# Nanobody variants against a PAX-interacting protein 1 BRCT domain

The target is a BRCT domain of mouse PAX-interacting protein 1: TPLVLFTGFEPVQVQQYIKKLYILGGEVAECTKKCTHLIASKVTRTVKFLTAISVVKHIVTPDWLEECFKRQTFIDEQNYIL

The starting nanobody, numbered sequentially along its chain, is: EVQLVESGGGLVQAGGSLRLFCAASGFTVSDYLTAWLRQAPGKRREWVALIDSDGDTDYAKSVKDRFTISRDNAKNTVSLQMNSLKPEDTAIYFCAKTNDENDQFSASWGQGTQVTVSS

The predicted pose of the binder on its target:
């Protein structure tokens, strides 16, 4: 169900998140318009972050994904909203 | 230009083997995580296997011990060896690569290669 974009991370770090995402049954999104979740380390001024504010349903910290992985299921985003 | 081209699909009898290839151009395959995913008719796409830039691998439970992902850095390819194939492995298989553009990560994939396992 989650189609995820990542922003604000080092490439090696994001690979670990992507592994967890795939194991959980999510996917890395092709683009912002097809994205359900943007995972960001902080509020940034990137083009994709600014575009995402208006169209993406959920903008969350990576702790959301970590807790999803710990529980082995996608959980409510409310406590992880950036 | 970044491109991924899947090949090696075909028709095979249950219990048989097949090897898929993902040929990458426009980037160095060992710098990125590469994943294989598959989509059967009427089902959502599901993850099958991955290999990261360090060479670490992981597999979906349904294919573990039957499928092996590997990387050939000299040929800039990732492959998926599929053994002990079952009819439920029938799907279009895609390889996917993480894009790193403007401090953001998204995915690219090829057009897929069909694998059909007959009983």
């Amino acid at each position: 169900t989650p189609l995820v974009l990542f922003t604000g991370f080092e490439p090696v770090q994001v690979q670990q998140y992507i592994k967890k995402l795939y194991i959980l049954g999510g996917e890395v999104a092709e683009c912002t318009k097809k994205c359900t979740h943007l995972i960001a380390s902080k509020v940034t001024r990137t083009v994709k972050f600014l575009t995402a504010i208006s169209v993406v349903k959920h903008i969350v910290t990576p702790d959301w994904l970590e807790e999803c992985f710990k529980r082995q299921t996608f959980i409510d985003e409310q406590n992880y909203i950036l | 230009e970044v491109q991924l081209v899947e090949s090696g699909g075909g028709l095979v009898q249950a219990g048989g083997s097949l090897r898929l290839f993902c040929a990458a151009s426009g980037f160095t395959v060992s710098d990125y995580l590469t994943a294989w995913l598959r989509q059967a008719p009427g089902k959502r796409r599901e993850w099958v296997a991955l290999i990261d830039s360090d060479g670490d691998t992981d597999y979906a439970k349904s294919v573990k011990d039957r499928f092996t992902i590997s990387r050939d850095n000299a040929k800039n390819t990732v492959s998926l060896q599929m053994n002990s194939l079952k009819p439920e492995d029938t799907a279009i298989y895609f390889c996917a690569k993480t894009n790193d553009e403007n401090d953001q990560f998204s995915a690219s994939w090829g057009q897929g290669t069909q694998v059909t396992v007959s009983s």

Every structure and every effect on binding described here is a computed prediction, not a measurement.

## Variant 1: L33->F

Problem: Is L33->F predicted to disrupt the binder's association with the target?

Solution: Yes, predicted association is weakened. The mutation replaces a leucine in CDR1, the first binding loop, with a larger aromatic residue. Neither version can be placed reliably on the target, so no contact explains the result. The starting sequence remains the working design.

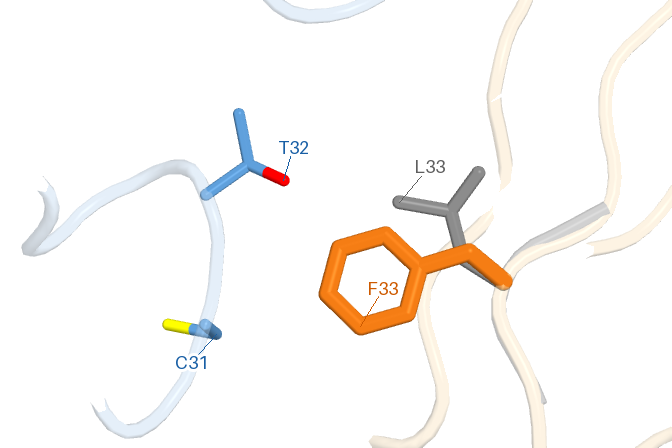
L33->F near target C31 and T32, with the old binder laid onto the new pose, the old side chain gray, the new one orange and target residues blue. These views use one predicted model apiece and draw its polar contacts as dashes; only those that persist from model to model count as bonds in the text.

## Variant 2: Q104->D

Problem: Indicate whether Q104->D raises, lowers, or preserves predicted binding.

Solution: It lowers predicted binding. A neutral amide in CDR3 becomes a shorter, negatively charged side chain. The docking is uncertain before and after, which leaves the cause open.

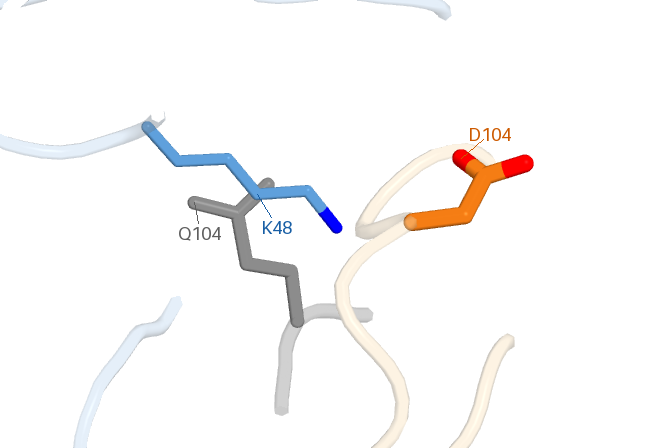
Q104->D near target K48, with the old binder laid onto the new pose.

## Variant 3: S53->Q

Problem: Does S53->Q improve modelled binding, or is it a liability?

Solution: It's a predicted liability. Glutamine keeps this CDR2 position polar and extends its reach, but the binder still has no dependable placement from which to read contacts.

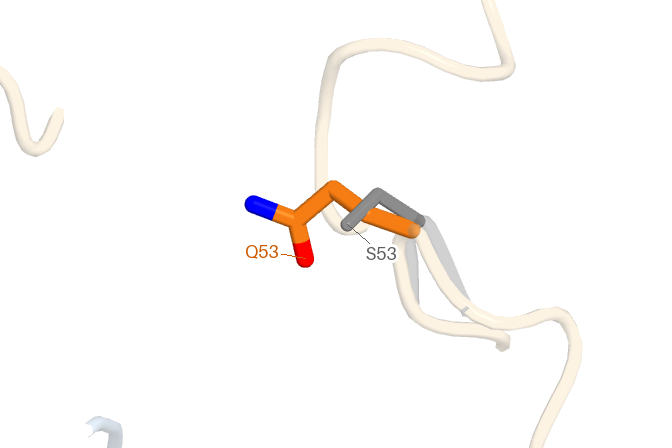
S53->Q, with the old binder laid onto the new pose and no target residue close enough to draw.

## Variant 4: A107->F

Problem: What's the computed verdict on A107->F?

Solution: Unfavorable: weaker predicted binding. A methyl group in CDR3 grows into a bulky aromatic side chain. With both complexes uncertain, the decline cannot be traced to a particular clash.

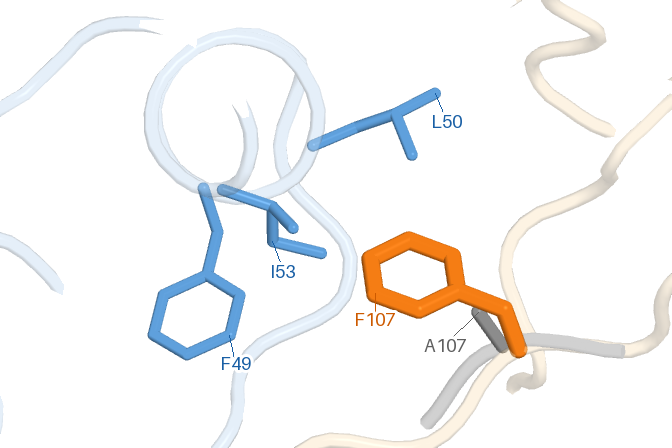
A107->F near target F49, L50 and I53, with the old binder laid onto the new pose.

## Variant 5: L50->D

Problem: Should the binder's L50->D variant be considered a downgrade from the working design?

Solution: Yes, a predicted downgrade. The mutation puts a charge in place of a hydrophobic CDR2 side chain. Burying a charge is generally costly, but neither structure is trustworthy enough to show whether that happens here.

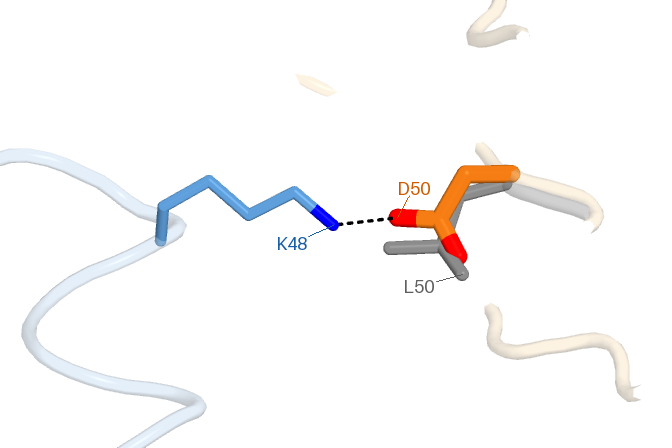
Binder L50->D near target K48, with the old binder laid onto the new pose.

## Variant 6: F105->Y

Problem: Is F105->Y expected to disrupt association with the target?

Solution: No, predicted association is strongly promoted, and the binder now takes a well-defined position. In CDR3, Y105 makes a backbone-to-backbone hydrogen bond with target strand residue F6 and rests against target F6 and V14. Its hydroxyl also hydrogen-bonds to the backbone of target F9.

That hydroxyl is all that separates tyrosine from phenylalanine, so it plausibly anchors the ring and helps fix the loop in place. F105->Y enters the working design.

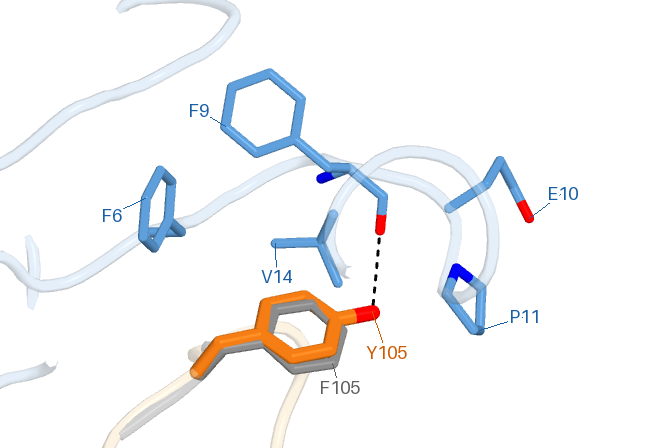
F105->Y with target F6, F9, E10, P11 and V14.

## Variant 7: L33->G

Problem: Indicate whether L33->G raises, lowers, or preserves computed binding.

Solution: It lowers computed binding sharply. In the working design, binder L33 lies against Q15, I18 and K19 on a target helix. With glycine, the binder has no reliable placement. Removing the side chain probably leaves a gap over the helix and may also loosen CDR1.

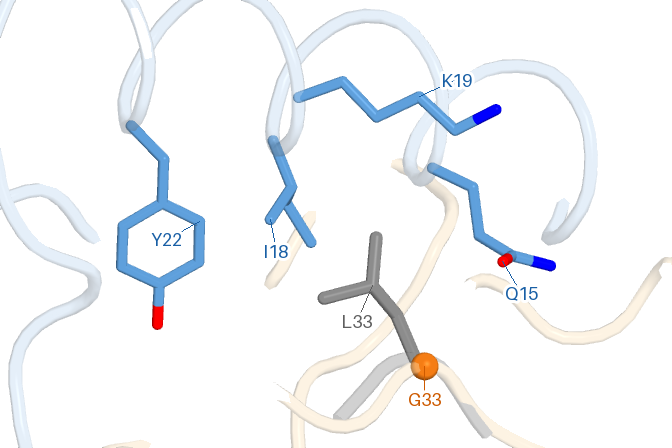
L33->G laid onto the earlier design's pose, with target Q15, I18, K19 and Y22.

## Variant 8: A107->W

Problem: Does A107->W improve predicted binding, or is it a liability?

Solution: It's a major predicted liability. Binder A107 sits against target V28 and forms a main-chain hydrogen bond with target A29. With tryptophan, the docking becomes uncertain. Backbones that approach so closely probably leave too little room for an indole ring.

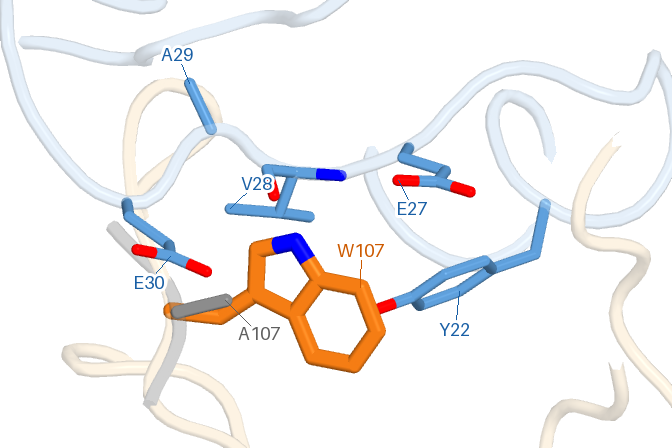
A107->W laid onto the earlier design's pose, with target Y22, E27, V28, A29 and E30.

## Variant 9: D58->E

Problem: What's the predicted binding verdict on D58->E?

Solution: Favorable: stronger predicted binding. This CDR2 residue keeps its charge and lengthens by a methylene group, yet only grazes target I23 in either form. Elsewhere, binder Y105 gains contact with target P11. A small shift in how the binder sits may contribute, but the local contacts do not explain the gain. The working design now carries F105->Y + D58->E.

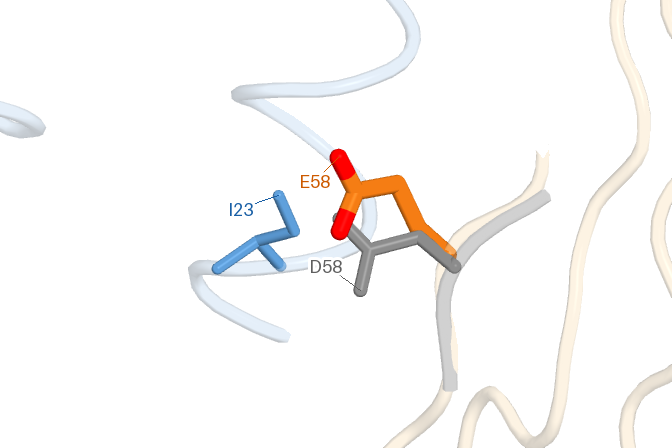
D58->E beside target I23.

## Variant 10: A107->N

Problem: Should A107->N count as a downgrade from the working design?

Solution: Yes, a large predicted downgrade. Asparagine keeps the contact with target V28 and the backbone bond with A29, and adds a hydrogen bond to target Y22. Binder S106 also meets target E30, while framework residues L37 and W109 lose contact with target E27.

Phenylalanine, tryptophan and asparagine all fare worse than alanine, suggesting that small size matters more here than an added hydrogen bond.

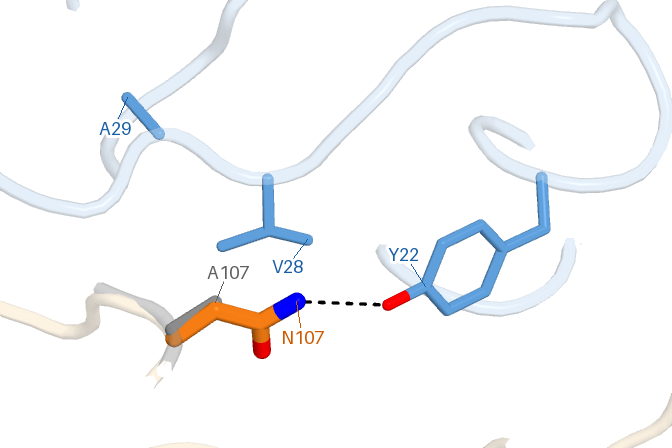
A107->N with target Y22, V28 and A29.

## Variant 11: L33->F

Problem: With Y105 and E58 now in the binder, is L33->F predicted to disrupt association?

Solution: Yes, predicted association is severely disrupted. Leucine touches target Q15 and I18, whereas the phenylalanine variant cannot be docked with confidence. Since glycine also does poorly, the helix surface seems to call for a particular size and shape of side chain.

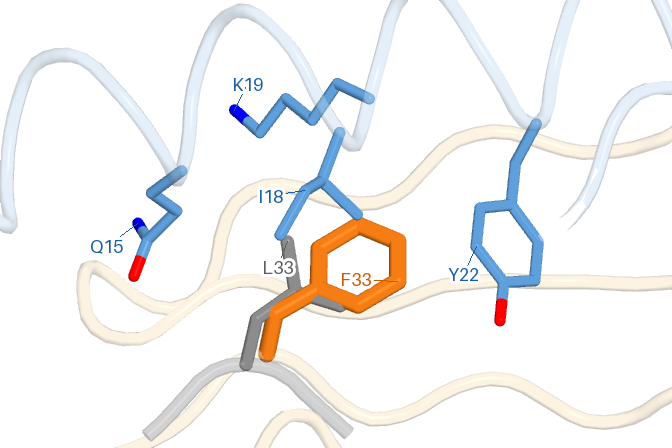
L33->F with target Q15, I18, K19 and Y22.

## Variant 12: Q104->W

Problem: Indicate whether Q104->W raises, lowers, or preserves modelled binding.

Solution: It lowers modelled binding greatly. Binder Q104 lies against target K48, and with tryptophan the complex loses its defined arrangement. A large rigid ring may be hard to accommodate immediately before the binder's Y105 anchor.

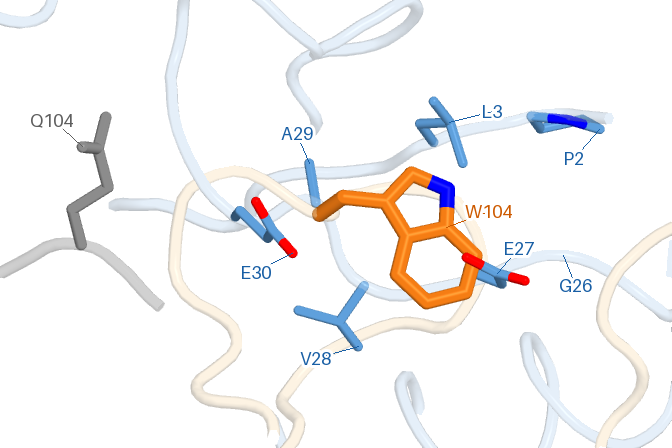
Q104->W laid onto the earlier design's pose, with target P2, L3 and G26 through E30.

## Variant 13: Q104->I

Problem: Is Q104->I expected to improve binding, or is it a liability?

Solution: It's a serious predicted liability. Isoleucine keeps the contact with target K48 and reaches target L5. Binder L33 also gains contact with target K19, and binder D103 gains a hydrogen bond to target T7. These additions do not explain the decline, and they show that a richer contact pattern need not mean a better design.

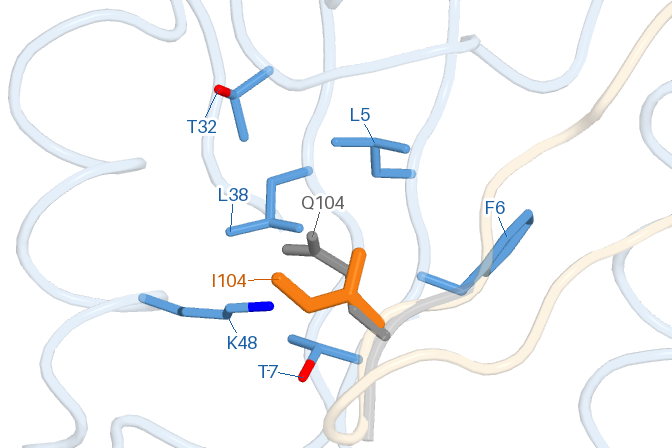
Q104->I with target L5, F6, T7, T32, L38 and K48.

## Variant 14: Q104->D

Problem: What's the computed verdict on Q104->D in the present working design?

Solution: Unfavorable: much weaker predicted binding. Aspartate touches target K48 as glutamine does, but no salt bridge appears despite the opposite charges. The contacts offer no clear cause. Taken with tryptophan and isoleucine, the result suggests a preference for glutamine's flexible, neutral, polar side chain.

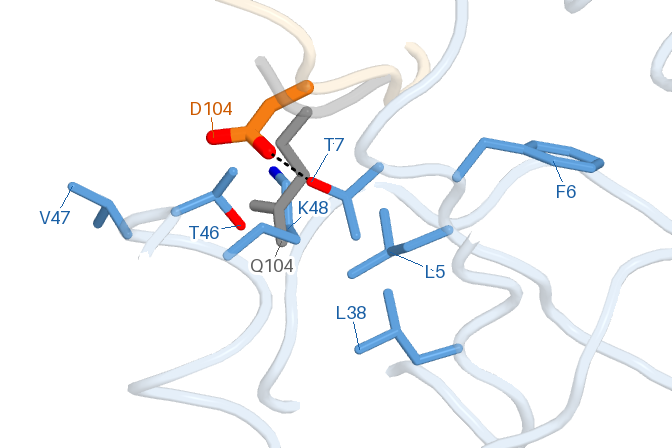
Q104->D with target L5, F6, T7, L38, T46, V47 and K48.

## Variant 15: L33->T

Problem: Is the L33->T variant a downgrade from the working design?

Solution: Yes, a steep predicted downgrade. Leucine's contacts with target Q15 and I18 give way to an uncertain placement. Threonine is shorter and more polar, and probably covers I18 poorly. Smaller and larger replacements alike fall short of leucine.

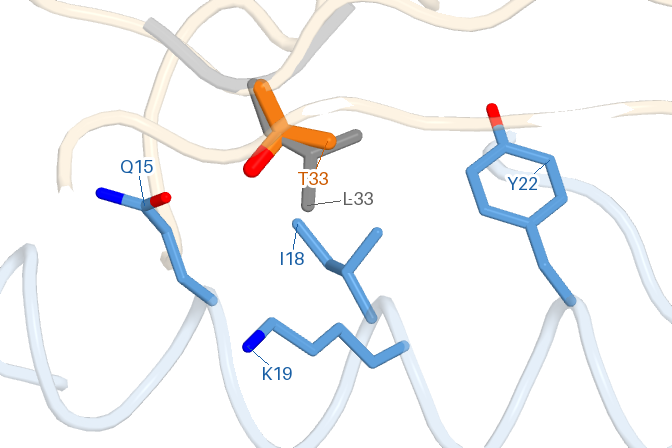
L33->T laid onto the earlier design's pose, with target Q15, I18, K19 and Y22.

## Variant 16: L50->V

Problem: Is the binder mutation L50->V predicted to disrupt association?

Solution: Yes, predicted association is heavily disrupted. Valine still touches K19 and Y22 on the target helix, as leucine does. Farther away, binder S106 gains contact with target E30 and binder W109 parts from target E27. The shorter side chain may fill the space less snugly, although the contacts alone do not establish this.

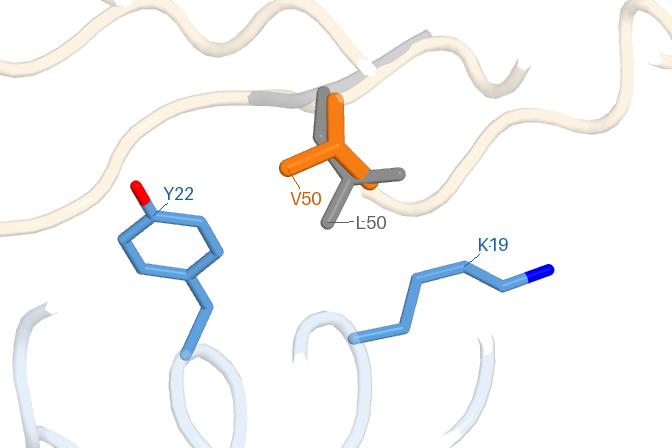
Binder L50->V with target K19 and Y22.

## Variant 17: D103->G

Problem: Indicate whether D103->G raises, lowers, or preserves predicted binding.

Solution: It raises predicted binding. In CDR3, D103 hydrogen-bonds through its backbone to target T7 and G8, and through its side chain to the backbone of G8. Glycine keeps only the main-chain bond with G8. Binder E58 now settles against target I23, while Y105 loses contact with target P11, and L37 and W109 with target E27.

The gain is not obvious from these contacts. Glycine may let the loop turn more comfortably, or avoid the cost of partly burying a charge. D103->G joins the working design.

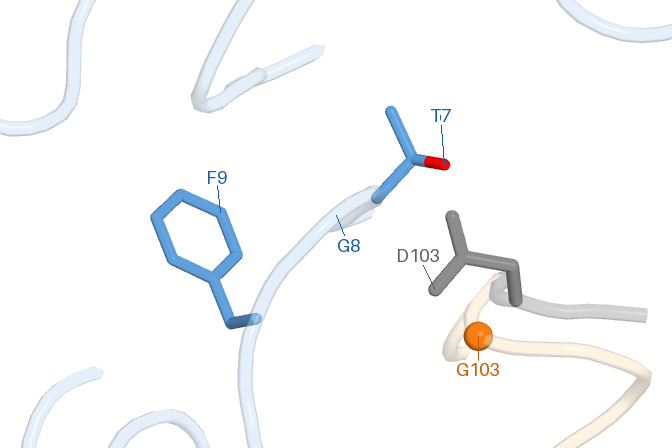
D103->G with target T7, G8 and F9.

## Variant 18: E101->Q

Problem: Does E101->Q improve computed binding, or is it a liability?

Solution: Neither; it's predicted to be about neutral. E101 in CDR3 forms a salt bridge with target K48, whereas glutamine makes no lasting contact. The bridge apparently contributes little, as is common when water competes for charged groups. The working design keeps E101.

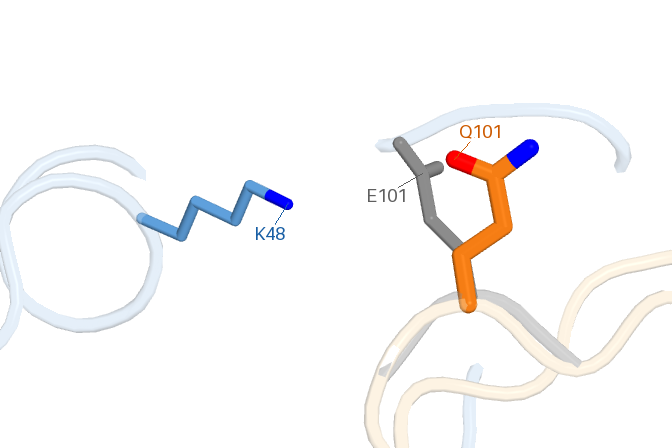
E101->Q near target K48.

## Variant 19: L50->F

Problem: Should the binder's L50->F variant be considered a downgrade?

Solution: No, it is predicted to be essentially a lateral move. Phenylalanine retains the contacts with target K19 and Y22 and extends to I23, while binder D56 gains a salt bridge with target K19. Alongside aspartate and valine, this suggests that the position needs a hydrophobic residue of at least leucine's size, with no clear reward for more bulk. The working design keeps L50.

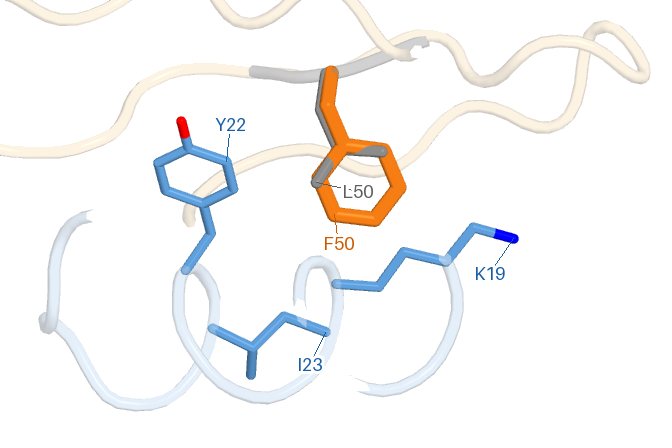
Binder L50->F with target K19, Y22 and I23.

## The final design: F105->Y + D58->E + D103->G

The best design of the series, predicted to bind far better than the start, is: EVQLVESGGGLVQAGGSLRLFCAASGFTVSDYLTAWLRQAPGKRREWVALIDSDGDTEYAKSVKDRFTISRDNAKNTVSLQMNSLKPEDTAIYFCAKTNDENGQYSASWGQGTQVTVSS

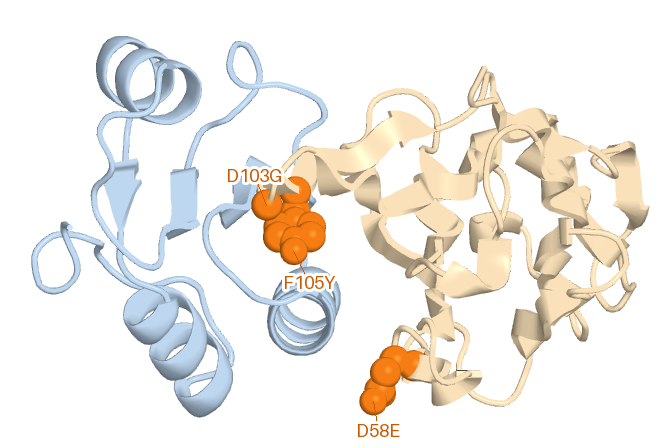
The whole final complex, with the target pale blue, the binder pale orange and the side chains that differ from the start as orange spheres.

## What this target wants from a binder

The predictions favor a CDR3 that pairs with the target's backbone: binder G103 with target G8, Y105 with F6, and A107 with A29. Tyrosine at 105 brings the largest gain, combining a ring against target F6 and V14 with a hydroxyl that reaches the backbone of F9. Around it, the predictions prefer glycine to aspartate at 103, glutamine at 104 and a small alanine at 107.

They also favor well-fitted hydrophobic cover for the target helix that carries Q15, I18, K19, Y22 and I23. Leucine suits binder position 33, and leucine or phenylalanine suits position 50. Glutamate is preferred to aspartate at 58, beside target I23. Binder A35, L37, W47 and T98 add packing on this helix, S53 hydrogen-bonds to target Q15, and D52 and R45 form salt bridges with target K19 and E27, respectively. No variant isolates the value of these supporting contacts in the final pose.

The predictions argue against enlarging binder A107, replacing L33 with a tiny, polar or aromatic residue, shortening or charging L50, and trading Q104 for tryptophan, isoleucine or aspartate. They give little reason to pursue extra contacts for their own sake, since several variants gain contacts and do worse, while the salt bridge from binder E101 can be lost with little predicted effect.